The starting design is a 92-residue minibinder whose two helices lie against a largely helical portion of bacterial DNA gyrase subunit A.

Target sequence: RMHIVEGLMKALSILDEVITLIRNSKNKKDAKDNLVAEFDFTEAQAGAIVMLQLYRLTNTDIVALEEEHAELEALIKKLRNILDDHDAL

Starting sequence: GLSERELEEILELIRRAIERRRRRVARVIKEMKENLEEEAEGASGEERRFLEMAVGHQIRKIRRESGILLDALEELARRVERLIAEVRRRNQ

Predicted starting complex, target first:
């Protein structure tokens, strides 16, 4: 129990890296293996982390939000180019 | 250069993108908070704290990153609005 709490506290200290690793993993087992390999979590700690965070990462609205982010970045860049060319006249 | 019609189409495209992003961000944040309450039910005190901090971190990140995109789109919209006004003045 205390061992699991220690794992959760460590995950909070590197939360961005943990979330990125989980999202880039193929499945729950892969995510656990990657957490153990990359951040030295134990199997029990990695399991607890994945169980708690994986629910959040499977939300399709969050995935759609991230895909839209990339689309909007591309749109902004394109529009700046178009308007900058217009202003250069 | 761009015609008044082309500029108006660009402006509408920007405005729709802004509105859609705002609605999506609001919906995602609301859903994250609701899911947090569901998962925290039955969780230990330490597990609840972890979930609250993780969700809070994600919400702040979404707001920060979306704020940057929305500020850029708003700036572009204002730029297009000025160009439309200029074209309309030339046609008077």
């Amino acid at each position: 129990r205390m061992h699991i709490v220690e794992g959760l506290m460590k995950a909070l200290s590197i939360l961005d890296e943990v979330i990125t690793l989980i999202r880039n993993s193929k499945n729950k087992k892969d995510a656990k293996d990657n957490l153990v390999a990359e951040f030295d979590f134990t199997e029990a700690q990695a399991g607890a982390i994945v169980m708690l965070q994986l629910y959040r990462l499977t939300n399709t609205d969050i995935v759609a939000l991230e895909e839209e982010h990339a689309e909007l970045e591309a749109l902004i860049k394109k529009l700046r180019n178009i308007l900058d060319d217009h202003d250069a006249l | 250069g761009l015609s008044e019609r082309e500029l108006e189409e660009i402006l509408e495209l920007i405005r729709r993108a802004i509105e859609r992003r705002r609605r999506r961000v609001a919906r995602v944040i609301k859903e994250m908070k609701e899911n947090l309450e569901e998962e925290a039910e039955g969780a230990s005190g330490e597990e609840r704290r972890f979930l609250e901090m993780a969700v809070g971190h994600q919400i702040r990140k979404i707001r920060r990153e979306s704020g940057i995109l929305l500020d850029a789109l708003e700036e572009l919209a204002r730029r297009v609005e000025r160009l439309i006004a200029e074209v309309r003045r030339r046609n008077q």

Binder helix 1 presents R20, R21 and R24 to target E68, and R27 to target D61. Helix 2 rests F50 against target L8, L12 and L52, and farther along lays L69, L73 and L76 on the largely nonpolar stripe around target I76.

All structures and binding effects here are model predictions, and experiments might show otherwise. Each mutant is made from, and compared with, the best design so far, called the incumbent. Residues belong to the binder unless marked as the target's.

## Mutant 1

R24H, E31K and R79A together are predicted to be harmless. On helix 1, H24 trades a salt bridge with target E68 for a hydrogen bond, while K31 turns repulsion from target D61 into attraction. On helix 2, A79 gives up salt bridges to target D84 and D87. These effects may cancel, and the starting design stays.

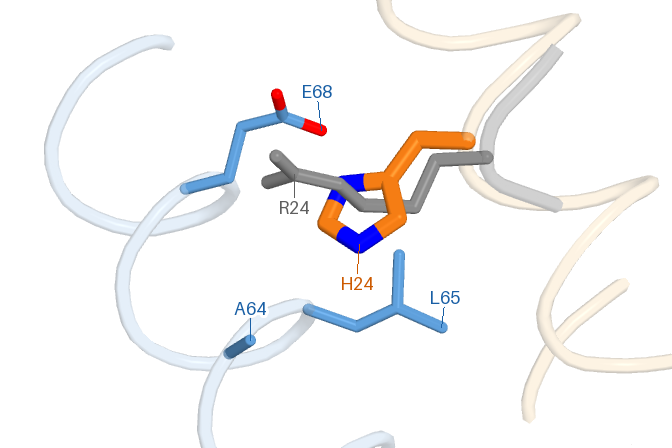
R24H beside target A64, L65 and E68, with the old side chain gray, the new one orange and target residues blue. Each close-up shows one of several predicted models, with close polar atoms joined by dashes; only those that persist from model to model count as bonds in the text.

## Mutant 2

M32Y and Q58Y bring a predicted gain. On helix 1, M32 only grazes target I62, whereas Y32 meets target Y55, R56 and I62 and hydrogen-bonds to that arginine. On helix 2, residue 58 leaves target I19 for target L52 and R56, and hydrogen-bonds to target Q53 as the binder shifts. Large rings with polar tips plausibly suit this mixed surface, though neither substitution is tested alone. Both are carried forward.

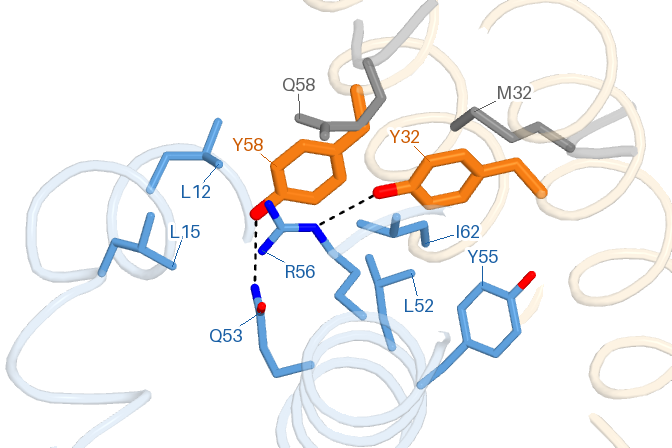
Q58Y and M32Y with target L12, L15, L52, Q53, Y55, R56 and I62.

## Mutant 3

With E31Q and L69I, the design is about as likely to bind, by the model. Q31 replaces a like-charge encounter with target D61 by a hydrogen bond, and I69 adds target I76 to its neighbors. The tidier chemistry yields no clear advantage, so neither is kept.

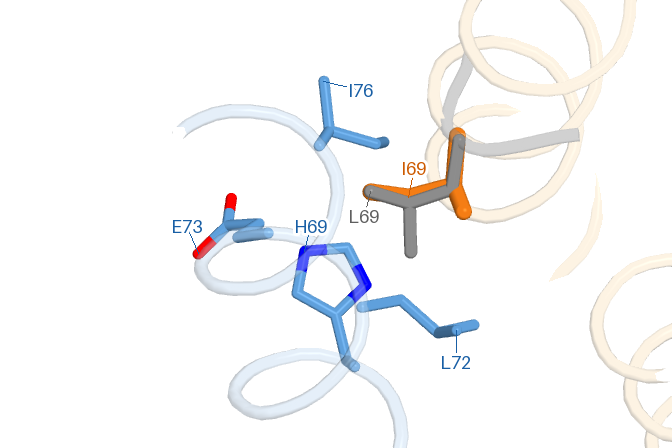
L69I among target H69, L72, E73 and I76.

## Mutant 4

E39Q and A54I are predicted to be neutral. Q39 on helix 1 and I54 on helix 2 firm up glancing contacts with target M51 and L52, respectively. Other contacts lapse, including that of Y32 with target Y55, perhaps offsetting this. The incumbent stays.

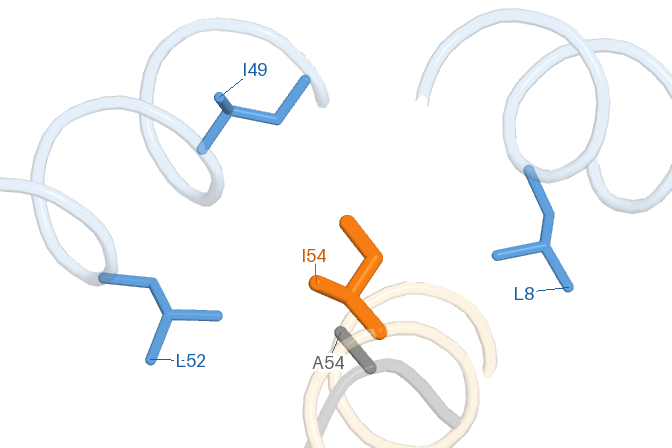
A54I near target L8, I49 and L52.

## Mutant 5

L7R, L73E and L76V cause a large predicted loss and are discarded. In the incumbent, L7 is peripheral, while L73 and L76 cover target L72, I76, L79 and R80. The mutant cannot be placed reliably, so its contacts are unknown. A reasonable suspect is E73, since burying a charge against nonpolar side chains is costly.

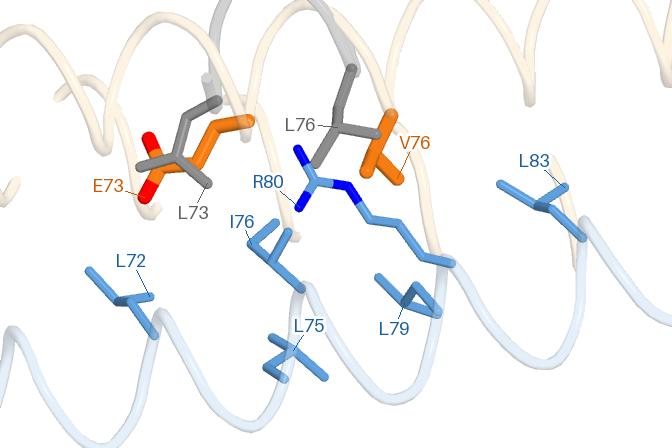
L76V and L73E with target L72, L75, I76, L79, R80 and L83.

## Mutant 6

The pair R20E and L83V is predicted to be harmless, but is not adopted. V83, late in helix 2, still touches target H86. E20 puts a like charge near target E68 in place of a salt bridge, which suggests that this bridge is dispensable while R21 and R24 remain.

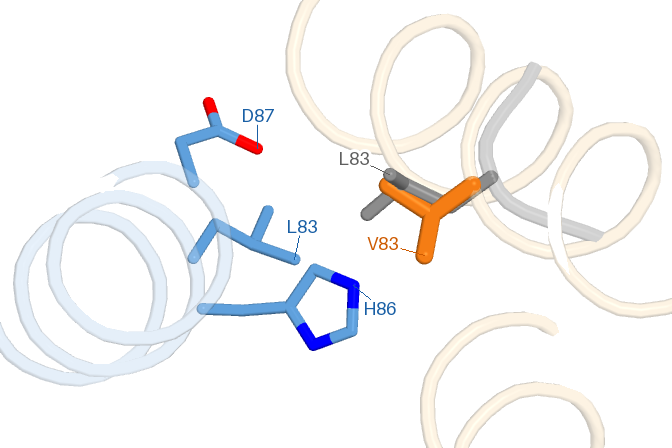
L83V beside target L83, H86 and D87.

## Mutant 7

R27V and Y32F make the design less likely to bind, by the model. V27 cannot form the salt bridge to target D61. F32 still meets target Y55 and I62 but, lacking a hydroxyl, loses the hydrogen bond to target R56. Either missing polar contact could be responsible, and both substitutions are dropped.

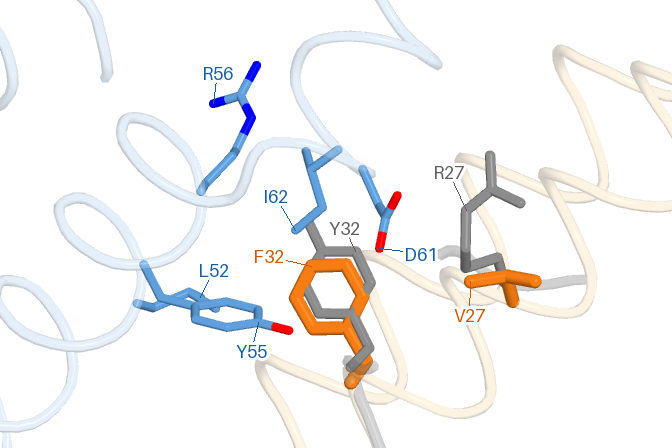
Y32F and R27V with target L52, Y55, R56, D61 and I62.

## Mutant 8

V28I, E46G and E47F are predicted to be harmful and are set aside. The binder shifts, and I28 on helix 1 loses touch with target I62. Early in helix 2, G46 abandons target I4 and A44, while residue 47 moves from target A44 to target L8 and L52. Extra bulk at 28 may fit poorly, or glycine may weaken the helix.

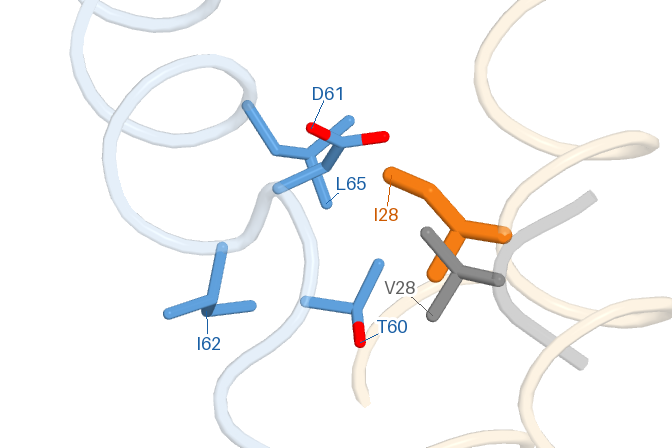
V28I among target T60, D61, I62 and L65.

## Mutant 9

R24I with L73I gives a predicted loss, leaving the incumbent in place. I73 retains the leucine's partners, target L72 and I76. I24 still lies against target A64 and L65 but offers nothing to target E68. Because the tolerated histidine of mutant 1 keeps a polar link to that glutamate, position 24 is the likelier cause.

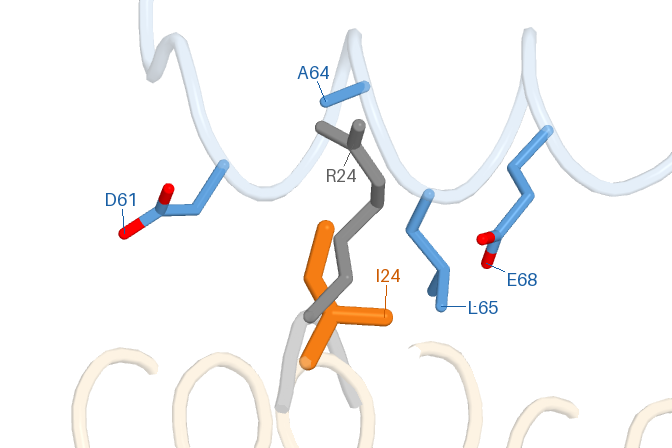
R24I beside target D61, A64, L65 and E68.

## Mutant 10

E47M and H57L, both on helix 2, produce no predicted change and are not retained. M47 reaches target Q45 as well as target A44, and L57 touches target L12 just as histidine does. In this pose, neither site seems to need its original polar group.

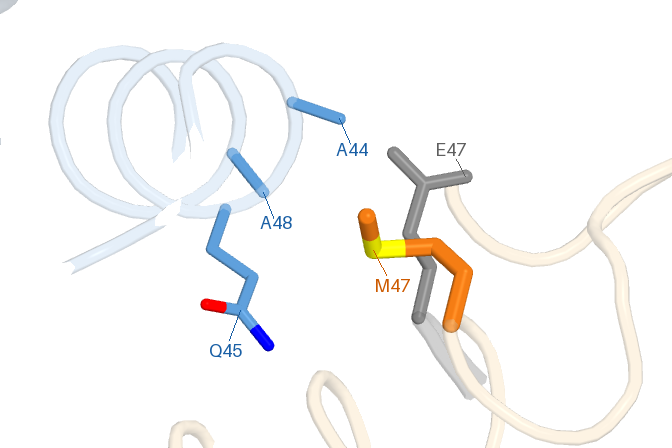
E47M near target A44, Q45 and A48.

## Mutant 11

A mutant carrying R21M, R24K and V55A is less likely to bind, by the model, and is rejected. M21 preserves the packing of R21 but loses its salt bridge to target E68 and its hydrogen bond to the backbone of target L65. K24 keeps its own bridge, and A55 removes only a marginal contact. The binder shifts, possibly for want of the anchoring by R21.

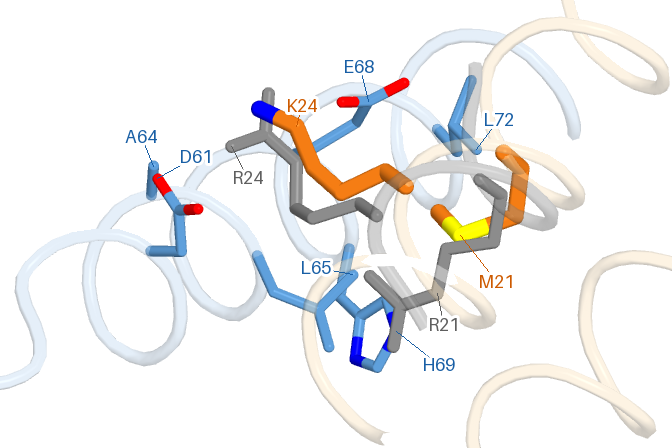
R21M and R24K with target D61, A64, L65, E68, H69 and L72.

## Mutant 12

A17S, N35F and L83V are predicted to be helpful. On helix 1, N35 touches target Y55, whereas F35 spreads across target Q53, R56 and L57. Residue 17 remains at the fringe and V83 keeps target H86, so the new ring is the likeliest contributor, although it is not isolated.

All three enter the incumbent, which settles differently. Y32 now meets target L57, E38 pairs with target R56, and Y58 lies on target L15, I19 and L57 while hydrogen-bonding to target D16.

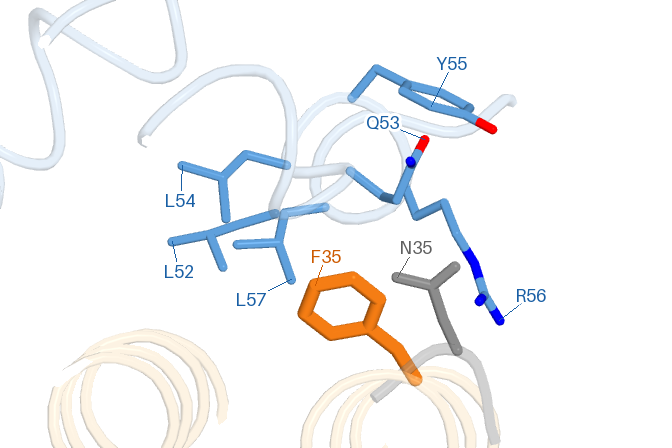
N35F beside target L52, Q53, L54, Y55, R56 and L57.

## Mutant 13

For R21H and Y32L, the result is a predicted loss, and neither is kept. H21 hydrogen-bonds to target E68 instead of forming a salt bridge, and no longer reaches target L65 or H69. L32 holds target I62 but loses target L57. Both side chains may simply be too short.

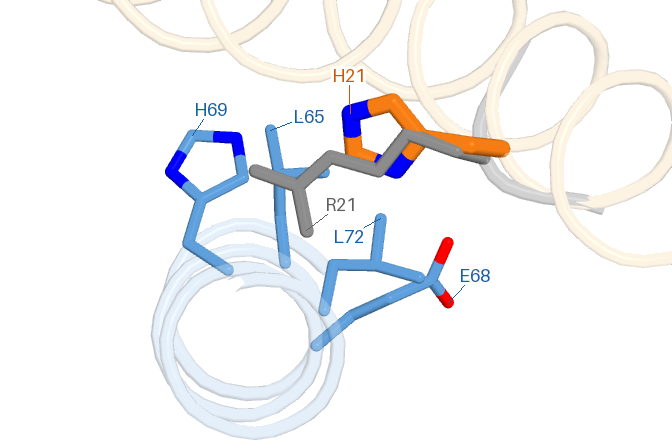
R21H with target L65, E68, H69 and L72.

## Mutant 14

Y32M and F35N restore two starting residues and leave the design far less likely to bind, by the model. Both side chains turn to target Y55, giving up their contacts with target Q53, R56 and L57. This supports the inference that aromatic cover of that patch matters, and the incumbent keeps its rings.

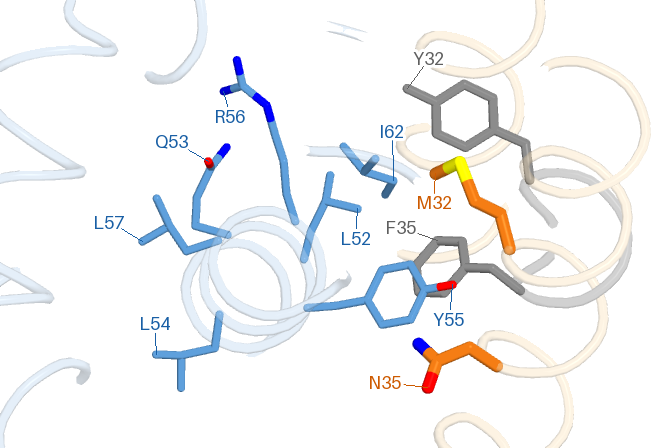
F35N and Y32M with target L52 through L57 and I62.

## Mutant 15

Combining R21L, Y32Q and E46D is predicted to be harmful. L21 loses the salt bridge to target E68 and the hydrogen bond to target L65, Q32 loses target I62, and the shorter D46 no longer pairs with target R1. Any of these could contribute, and none is carried forward.

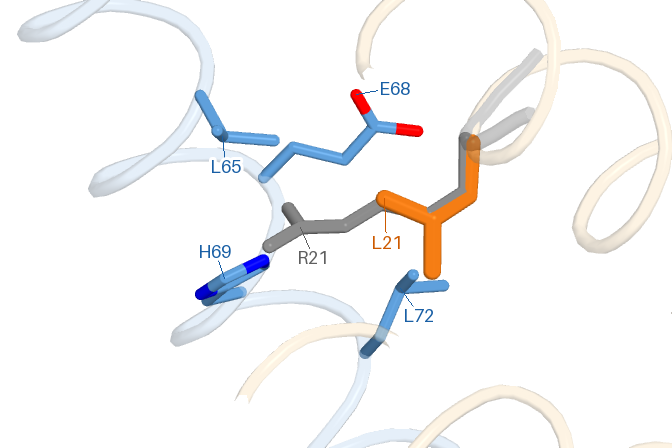
R21L beside target L65, E68, H69 and L72.

## Mutant 16

I14Y and Y58F lead to a predicted loss and are discarded. F58 keeps its nonpolar neighbors but cannot hydrogen-bond to target D16. On helix 1, Y14 retains target L79 and adds a hydrogen bond to the backbone of target L75, yet L73 and L76 lose some packing nearby. The cause could be the missing hydroxyl at 58 or crowding at 14.

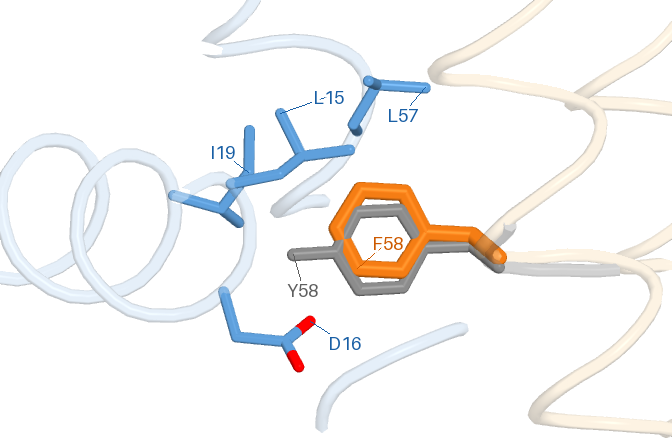
Y58F among target L15, D16, I19 and L57.

## Mutant 17

L69I and L76A are predicted to be harmless, and the incumbent stands. I69 again adds target I76, while A76 largely withdraws from target I76, L79 and R80. A large side chain at 76 thus appears optional, at least alongside I69, which strengthens the suspicion of L73E in mutant 5.

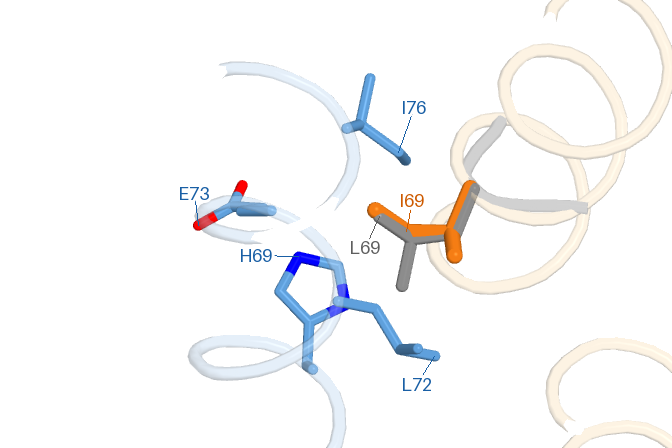
L69I with target H69, L72, E73 and I76.

## Mutant 18

After Y32M, E46D and Y58D, the design is less likely to bind, by the model. M32 loses its hold on target L57, and D46 its bridge to target R1. As the binder shifts, D58 pairs with target R56 but leaves target L15, I19 and L57. The new salt bridge apparently cannot repay these losses, and the mutant is dropped.

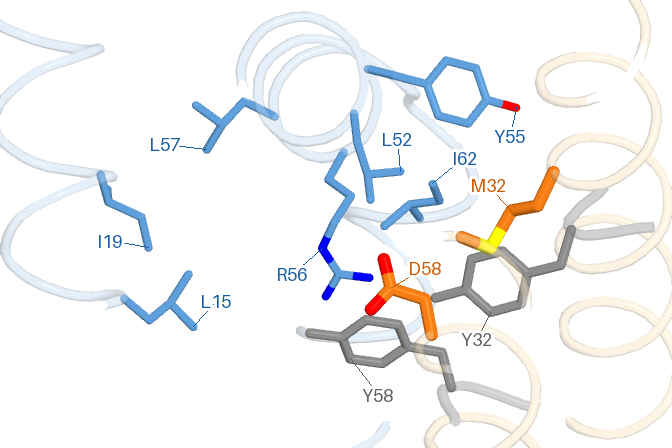
Y58D and Y32M with target L15, I19, L52, Y55, R56, L57 and I62.

## Mutant 19

V28D, E39L and H57K are predicted to be very harmful and are rejected. D28 sets a charge against target I62 and L65, where valine offers a nonpolar surface. L39 forfeits a salt bridge to target R56, and K57 a hydrogen bond to target D16. The binder also shifts, pulling Y32 off target L57, so several faults probably combine.

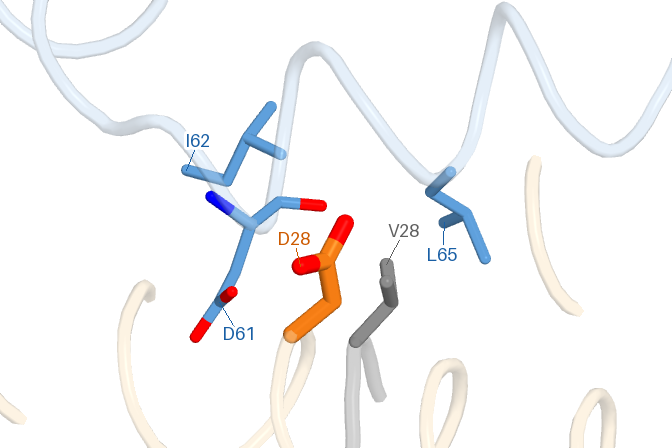
V28D beside target D61, I62 and L65.

## The resulting design

The best design overall is mutant 12, which carries A17S, M32Y, N35F, Q58Y and L83V. It has a confidently modelled interface and represents a large predicted gain over the start.

Final sequence: GLSERELEEILELIRRSIERRRRRVARVIKEYKEFLEEEAEGASGEERRFLEMAVGHYIRKIRRESGILLDALEELARRVERVIAEVRRRNQ

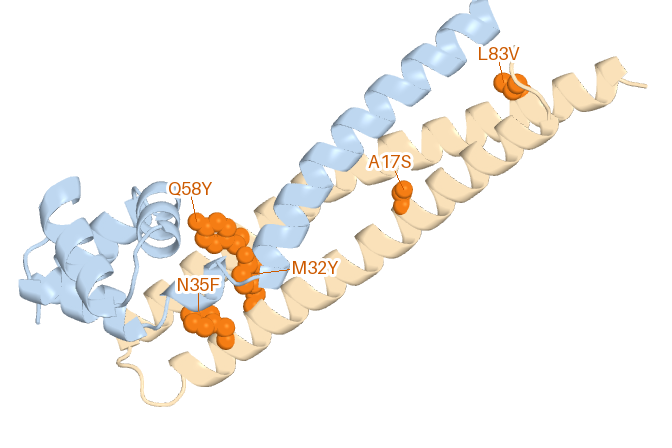
The whole final complex, with the target pale blue, the binder pale orange and side chains that differ from the start as orange spheres.

## What the target wants

The predictions favor aromatic side chains at binder positions 32, 35 and 58, gathered around target L57. Tyrosine at 58 can both cover target L15 and I19 and hydrogen-bond to target D16. They also favor arginine at 21 and a hydrogen-bond donor at 24, both facing target E68, along with valine at 28 against target I62 and L65, and nonpolar residues at 69 and 73 along target L72 and I76. Positions 20, 76, 79 and 83 appear more forgiving.

Because substitutions come in groups, these preferences remain inferences. The predictions argue against removing the aromatic rings, stripping the polar links from 21 and 24, or placing acidic residues at 28, 58 or 73, where the target presents mostly nonpolar surface.